The target is the HTH HARE-type domain-containing protein from Xylella fastidiosa.

Target sequence: MPKNAGMGFLPSAKRVLSAAKRPLTAAEIVSRAIDMGLLETSGKTPANTLHALLMRHIRQDGRACEFEQVEGGFQLRKGS

Starting nanobody sequence: EVQLVESGGGLVQAGGSLRLSCVASGIDVEKNAMAWYRQPPGNERDWVATIHKDMTLYADSVKGRFTVSRDNAKNTLYLQMNSLEPEDTATYYCWDFKNKIWGQGTLVTVSS

Co-folded model of the target and the binder:
């Protein structure tokens, strides 16, 4: 297995979003992360899981959160 | 049958450049997430770079010096390596994430 395989949901989302050129939905993030071996999951609904994790993180950390929700999905907050 | 064949390796002096090629058959390099890895002598394979869709990702040690790209018409993945250092000495492999298959590798030796 390549060395970057098997990251958790939020670290893999950060990696995908850092390289993306537009906001991505949770489903898009998960699909890309799985395709690149960053995320391994046995759950039925990984996109719903990531979405819930992102929303909880944003709610808990507010302006300190490295993620933000925008039209079209999620992206990394500038300067976070 | 999926097959990846790397080429372009060789001996180069520090500060030099090389371009590696990975010719694929049985897969479509445009559709699959693809990567370059390298294995220094006596060490494990280390991730170098990944290309998937419009995204490219690089290991910190090569960022700014290496560029991954592809030519979809030739079904070929490239790694442009600039400002080479002796620490870049390794066998370089391409990797297909979907089929989990390696090429045979191409040796790069960087001398001072």
């Amino acid at each position: 297995m390549p060395k970057n395989a098997g990251m958790g949901f939020l670290p893999s989302a950060k990696r995908v979003l850092s390289a993306a050129k537009r906001p991505l939905t949770a489903a898009e993030i998960v699909s890309r992360a799985i395709d690149m071996g960053l995320l391994e999951t046995s759950g039925k609904t990984p996109a719903n899981t990531l979405h819930a994790l992102l929303m909880r993180h944003i709610r808990q950390d507010g302006r300190a959160c490295e993620f933000e929700q925008v039209e079209g999905g999620f992206q990394l907050r500038k300067g976070s | 049958e999926v097959q990846l064949v790397e080429s372009g390796g060789g001996l180069v002096q520090a500060g030099g450049s090389l371009r590696l090629s990975c010719v694929a058959s049985g897969i479509d390099v445009e559709k699959n997430a693809m990567a370059w890895y390298r294995q220094p002598p006596g060490n494990e394979r280390d991730w170098v770079a990944t290309i998937h869709k419009d995204m490219t990702l690089y290991a910190d040690s090569v960022k700014g010096r290496f560029t991954v790209s592809r030519d979809n018409a030739k079904n070929t993945l490239y790694l442009q390596m600039n400002s080479l250092e002796p620490e870049d000495t390794a066998t370089y492999y391409c990797w297909d994430f979907k089929n989990k298959i390696w090429g045979q590798g191409t040796l790069v030796t960087v001398s001072s």

The structures and binding effects described here, however believable, were computed and not measured.

The first trial made Phe97→Tyr in the nanobody's CDR3 (numbering is sequential along each chain). The phenylalanine had rested against target Met36 and Gly37. Predicted binding was essentially unchanged, and the starting design remained the running best. The tyrosine kept target Met36 and exchanged Gly37 for Pro2, apparently an even trade.

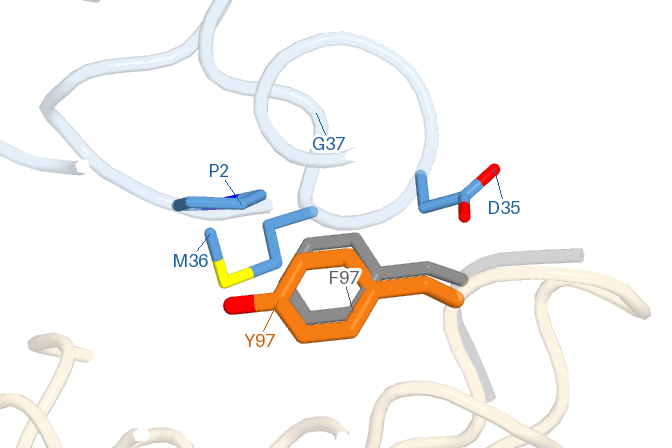
Phe97→Tyr, with the old side chain gray, the new one orange, and target Pro2, Met36 and Gly37 blue. The close-ups each come from a single predicted structure, whose polar contacts are dashed; the text follows the consensus of the predictions, so the two can differ.

Met55→Tyr + Leu57→Trp came next, in CDR2. Met55 had touched target Ala19, Ala20, Arg32 and Met36, while Leu57 lay against target Arg15, Ala19 and Met36. Predicted affinity fell sharply. The variant could not be placed reliably on the target, perhaps because two bulky rings did not fit against these helices.

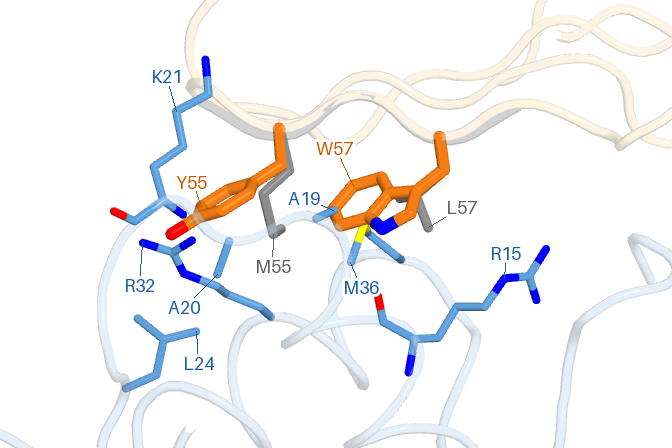
Met55→Tyr + Leu57→Trp, overlaid on the earlier pose near target Arg15, Ala19 and Met36.

The third trial combined Met55→Phe + Phe97→Val, replacing two side chains that both touched target Met36. The result was a large predicted loss, with no dependable pose. A rigid ring may not follow the surface as methionine does, and valine may be too short, but their effects were not separated.

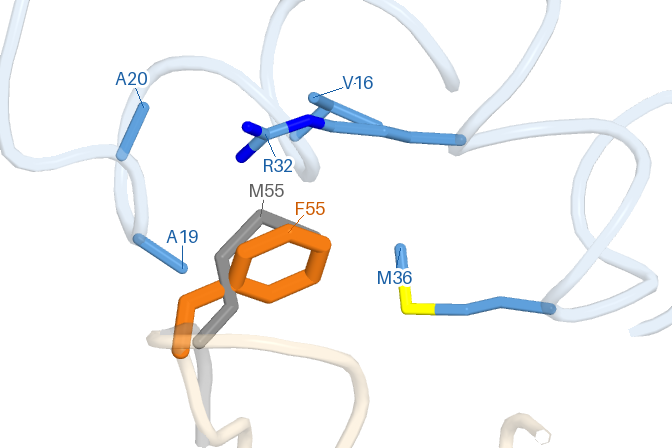
Met55→Phe, overlaid on the earlier pose near target Ala19, Ala20 and Met36.

Met55→Asn changed only the residue lying across target Ala19, Ala20, Arg32 and Met36. Predicted binding was greatly reduced, and the binding mode became uncertain. This patch of methyl groups and long side chains probably needs a flexible, nonpolar partner, which a short polar amide cannot supply.

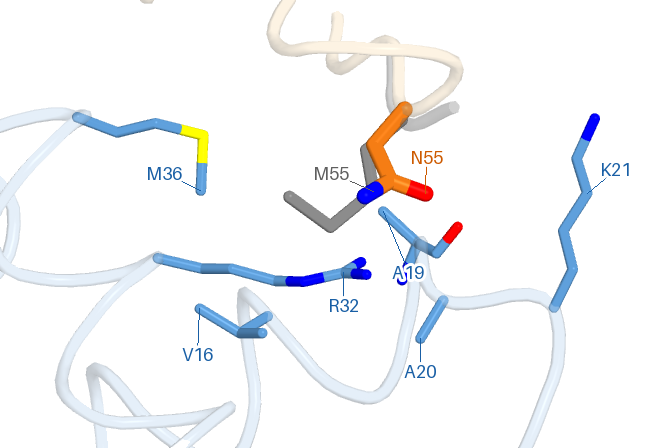
Met55→Asn, overlaid on the earlier pose near target Ala19, Arg32 and Met36.

In CDR1, Ala33→Ser added a hydroxyl to a methyl group that sat against target Asp35 and Met36. Predicted affinity dropped steeply, leaving no trustworthy contacts to inspect. The hydroxyl may have had to shed water without finding a hydrogen-bond partner.

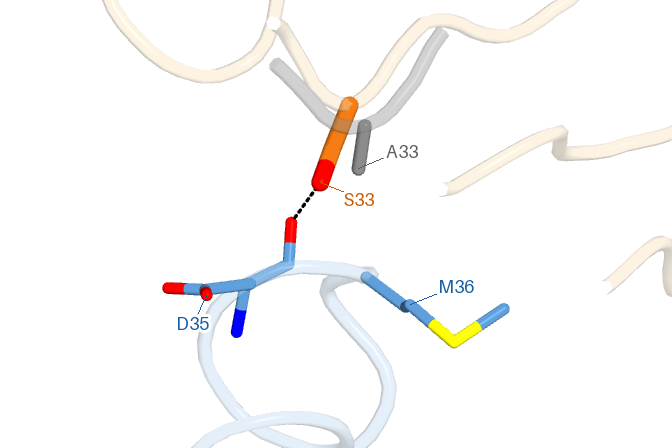
Ala33→Ser beside target Asp35 and Met36.

The sixth trial made Lys53→Gln + Met55→Arg. Both old residues had touched target Arg32, with Met55 also covering the adjoining nonpolar patch. A large predicted loss followed, and the complex had no clear arrangement. Arginine plausibly put a positive charge too near target Arg32, although the glutamine could also have contributed.

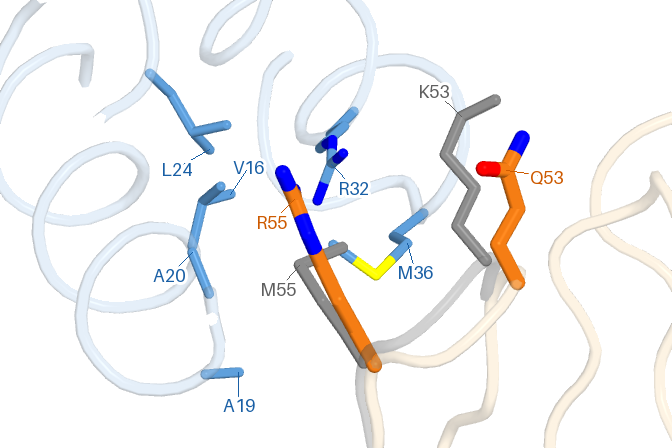
Lys53→Gln + Met55→Arg, overlaid on the earlier pose near target Ala19, Arg32 and Met36.

Lys53→Trp + Asp54→Glu altered two partners of target Arg32: the lysine had leaned on it, and the aspartate had formed a salt bridge with it. Predicted binding was improved, making this the running best. Trp53 still touched that arginine, while Glu54 kept the bridge, met target Lys21 and hydrogen-bonded to its backbone. Elsewhere, binder Phe97 gained target Pro2, and binder Leu57 lost target Met36. Glutamate's extra methylene may have supplied useful reach, though neither substitution was tested alone.

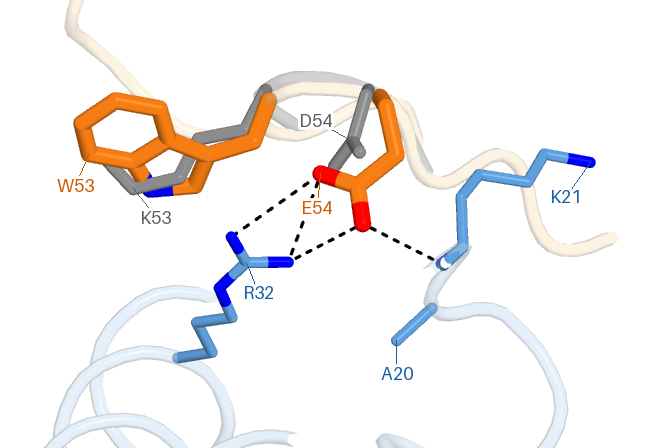
Lys53→Trp + Asp54→Glu beside target Ala20, Lys21 and Arg32.

On that background came Leu57→Tyr + Phe97→Tyr. Leu57 had contacted target Arg15 and Ala19, and Phe97 target Pro2, Met36 and Gly37. Predicted affinity fell a long way, and no reliable pose emerged. Since Tyr97 had been tolerated in the starting design, crowding by the ring at 57 seemed the likelier cause.

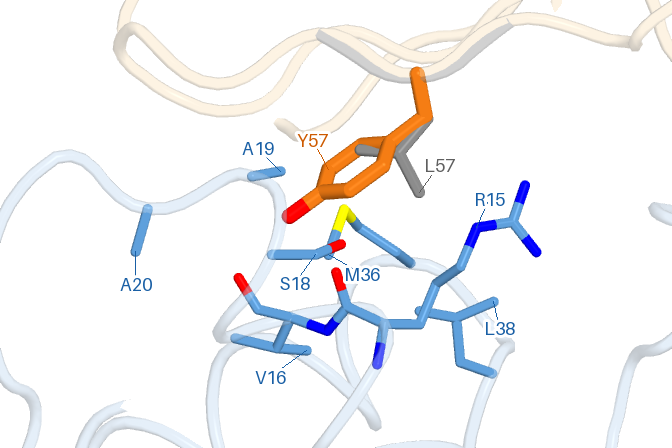
Leu57→Tyr, overlaid on the earlier pose near target Arg15, Ala19 and Met36.

The ninth trial, His52→Tyr, replaced a CDR2 ring that touched target Arg32, Asp35 and Met36 and hydrogen-bonded to Asp35. Predicted binding stayed about level, so the substitution was not kept. Tyrosine, another ring with a hydrogen-bond donor, reproduced those interactions, which probably explained the tolerance. Binder Ala33 lost target Asp35, however, and binder Phe97 lost target Pro2.

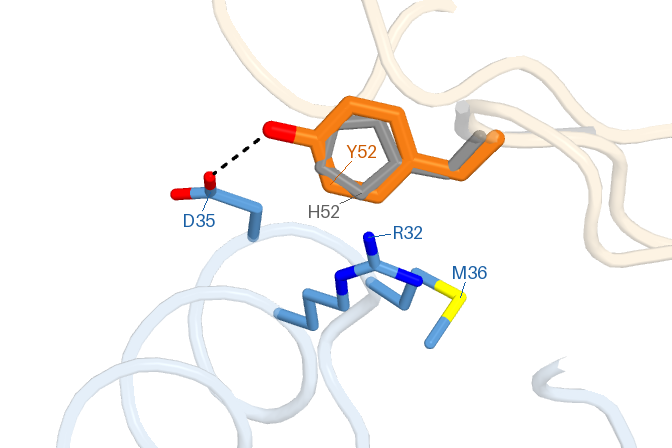
His52→Tyr beside target Arg32, Asp35 and Met36.

His52→Ala then put a methyl group in place of the same ring, the hydrogen-bond partner of target Asp35. Predicted binding was severely reduced, with the nanobody's placement in doubt. Set beside the tyrosine result, this suggested that the position needed the ring's packing, its hydrogen bond, or both.

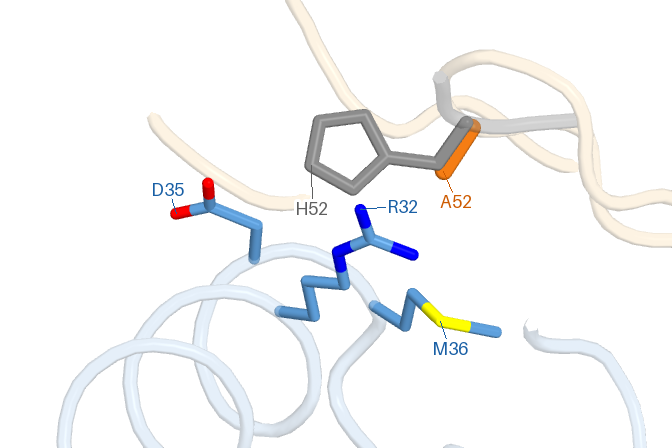
His52→Ala beside target Arg32, Asp35 and Met36.

Next, Leu57→Ser + Phe97→Lys replaced the leucine on target Arg15 and Ala19 and the phenylalanine on target Pro2, Met36 and Gly37. The predicted loss was large, and the new contacts could not be established. Both substitutions made hydrophobic contact residues polar, so either could have weakened the packing.

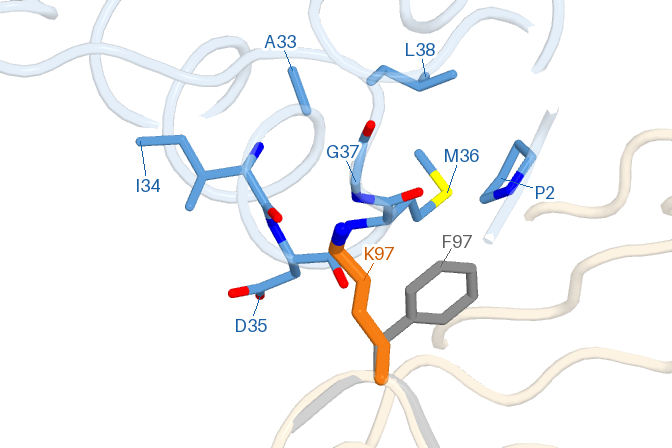
Phe97→Lys, overlaid on the earlier pose near target Pro2, Met36 and Gly37.

The twelfth trial made Phe97→Gly alone, at the ring facing target Pro2, Met36 and Gly37. Predicted affinity fell heavily, without a well-defined complex. Glycine has no side chain to cover that surface, and it may also have loosened CDR3.

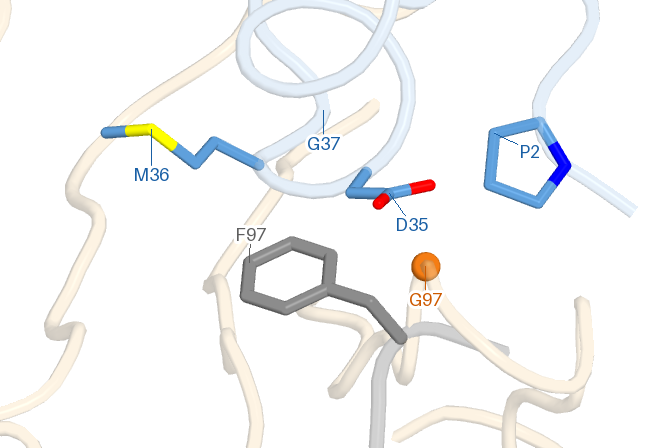
Phe97→Gly beside target Pro2, Met36 and Gly37.

Thr56→Glu changed a CDR2 residue that only grazed target Ala19. Predicted affinity rose, and Glu56 joined the running best. The glutamate made the same marginal contact, so the contacts did not explain the gain. Longer-range attraction to the target's arginines and lysines was one possibility.

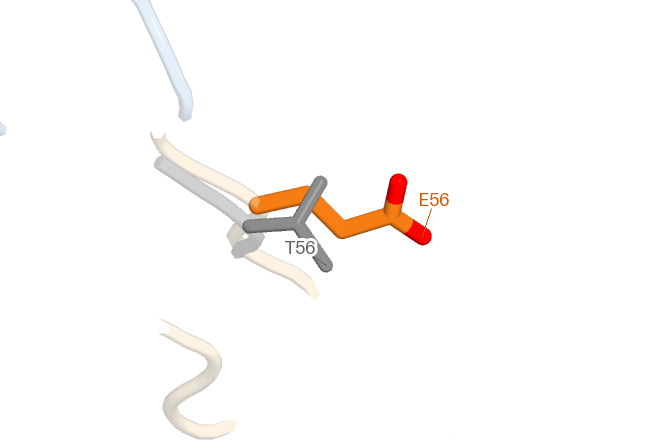
Thr56→Glu, with no target residue near enough to be drawn.

The following trial paired Ala33→Asp + Glu54→Gly. Ala33 had sat against target Asp35 and Met36, and Glu54 had linked target Arg32 with the backbone of Lys21. Predicted binding was much reduced, and no credible pose remained. The new aspartate may have been repelled by target Asp35, while glycine could form no salt bridge.

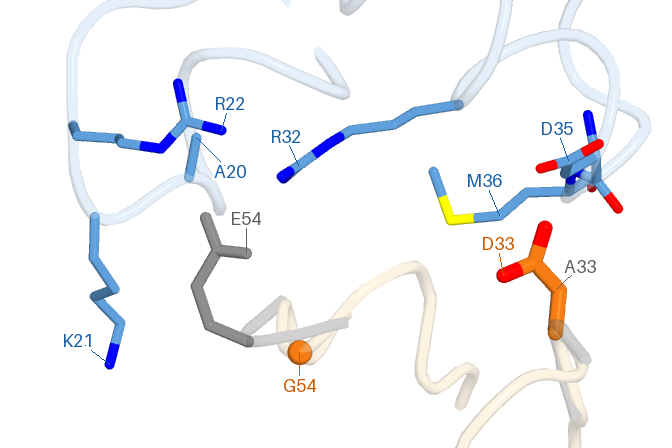
Ala33→Asp + Glu54→Gly, overlaid on the earlier pose near target Lys21, Arg32 and Asp35.

His52→Tyr + Trp53→Lys revisited two residues touching target Arg32, of which the histidine also engaged target Asp35 and Met36. The pair brought a predicted gain and became the running best. Tyr52 and the restored Lys53 kept their predecessors' contacts, including the hydrogen bond, while binder Ala33 lost target Asp35. These contacts offered no clear reason. Tyr52 had been neutral beside Trp53, so it may have suited a slimmer neighbor, although Glu56 had also arrived since then.

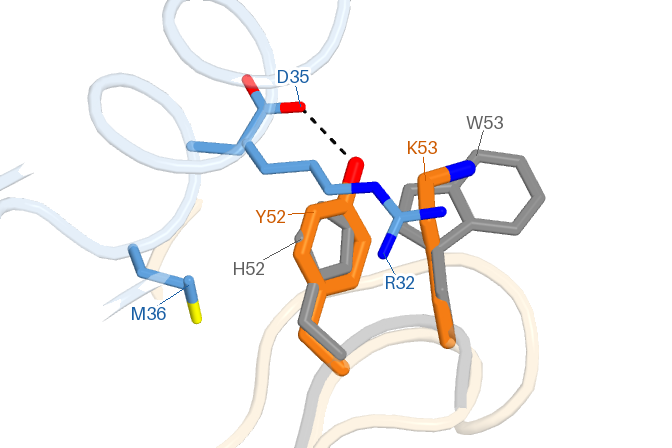
His52→Tyr + Trp53→Lys beside target Arg32, Asp35 and Met36.

Ala33→Val + Phe97→Tyr enlarged two residues touching target Met36, with Phe97 also reaching target Gly37. Predicted affinity fell markedly, and the pose was unreliable. Given the earlier tolerance of Tyr97 alone, the branched valine was the stronger suspect, probably overfilling a tight space.

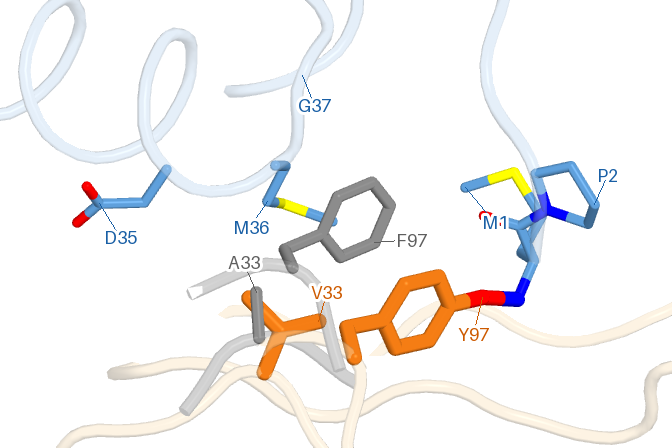
Ala33→Val + Phe97→Tyr beside target Pro2, Asp35, Met36 and Gly37.

The best design overall came from the fifteenth trial and carried His52→Tyr + Asp54→Glu + Thr56→Glu, all in CDR2. Its predicted binding was greatly improved over the start, and its interface was modelled with confidence.

Final nanobody sequence: EVQLVESGGGLVQAGGSLRLSCVASGIDVEKNAMAWYRQPPGNERDWVATIYKEMELYADSVKGRFTVSRDNAKNTLYLQMNSLEPEDTATYYCWDFKNKIWGQGTLVTVSS

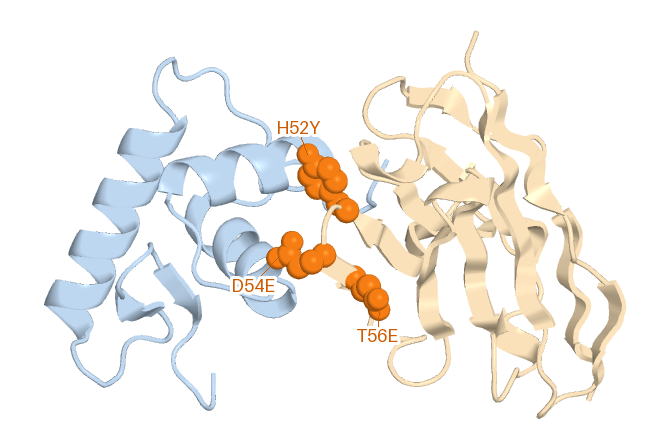
The final complex, with the target pale blue, the binder pale orange, and binder Tyr52, Glu54 and Glu56 as orange spheres.

The predictions favored a binder that surrounded target Met36, here with Ala33, Thr50, Tyr52, Met55, Leu57 and Phe97, while framework Tyr37 and Trp47 met target Pro2 and Arg15. On the binder, they preferred a small nonpolar residue at 33, flexible methionine at 55, leucine at 57 and an aromatic ring at 97. Position 52 did best with a ring able to hydrogen-bond to target Asp35, and 54 with an acid reaching both target Arg32 and the Lys21 backbone. Glutamate helped at 56, and either lysine or tryptophan at 53 could lie against target Arg32.

The predictions disfavored stripping the binder's rings at 52 or 97 and placing serine at 33 or asparagine at 55. Bulkier or charged residues at 33 and 55, and aromatic or small polar ones at 57, also looked best avoided, though that evidence came only from paired substitutions.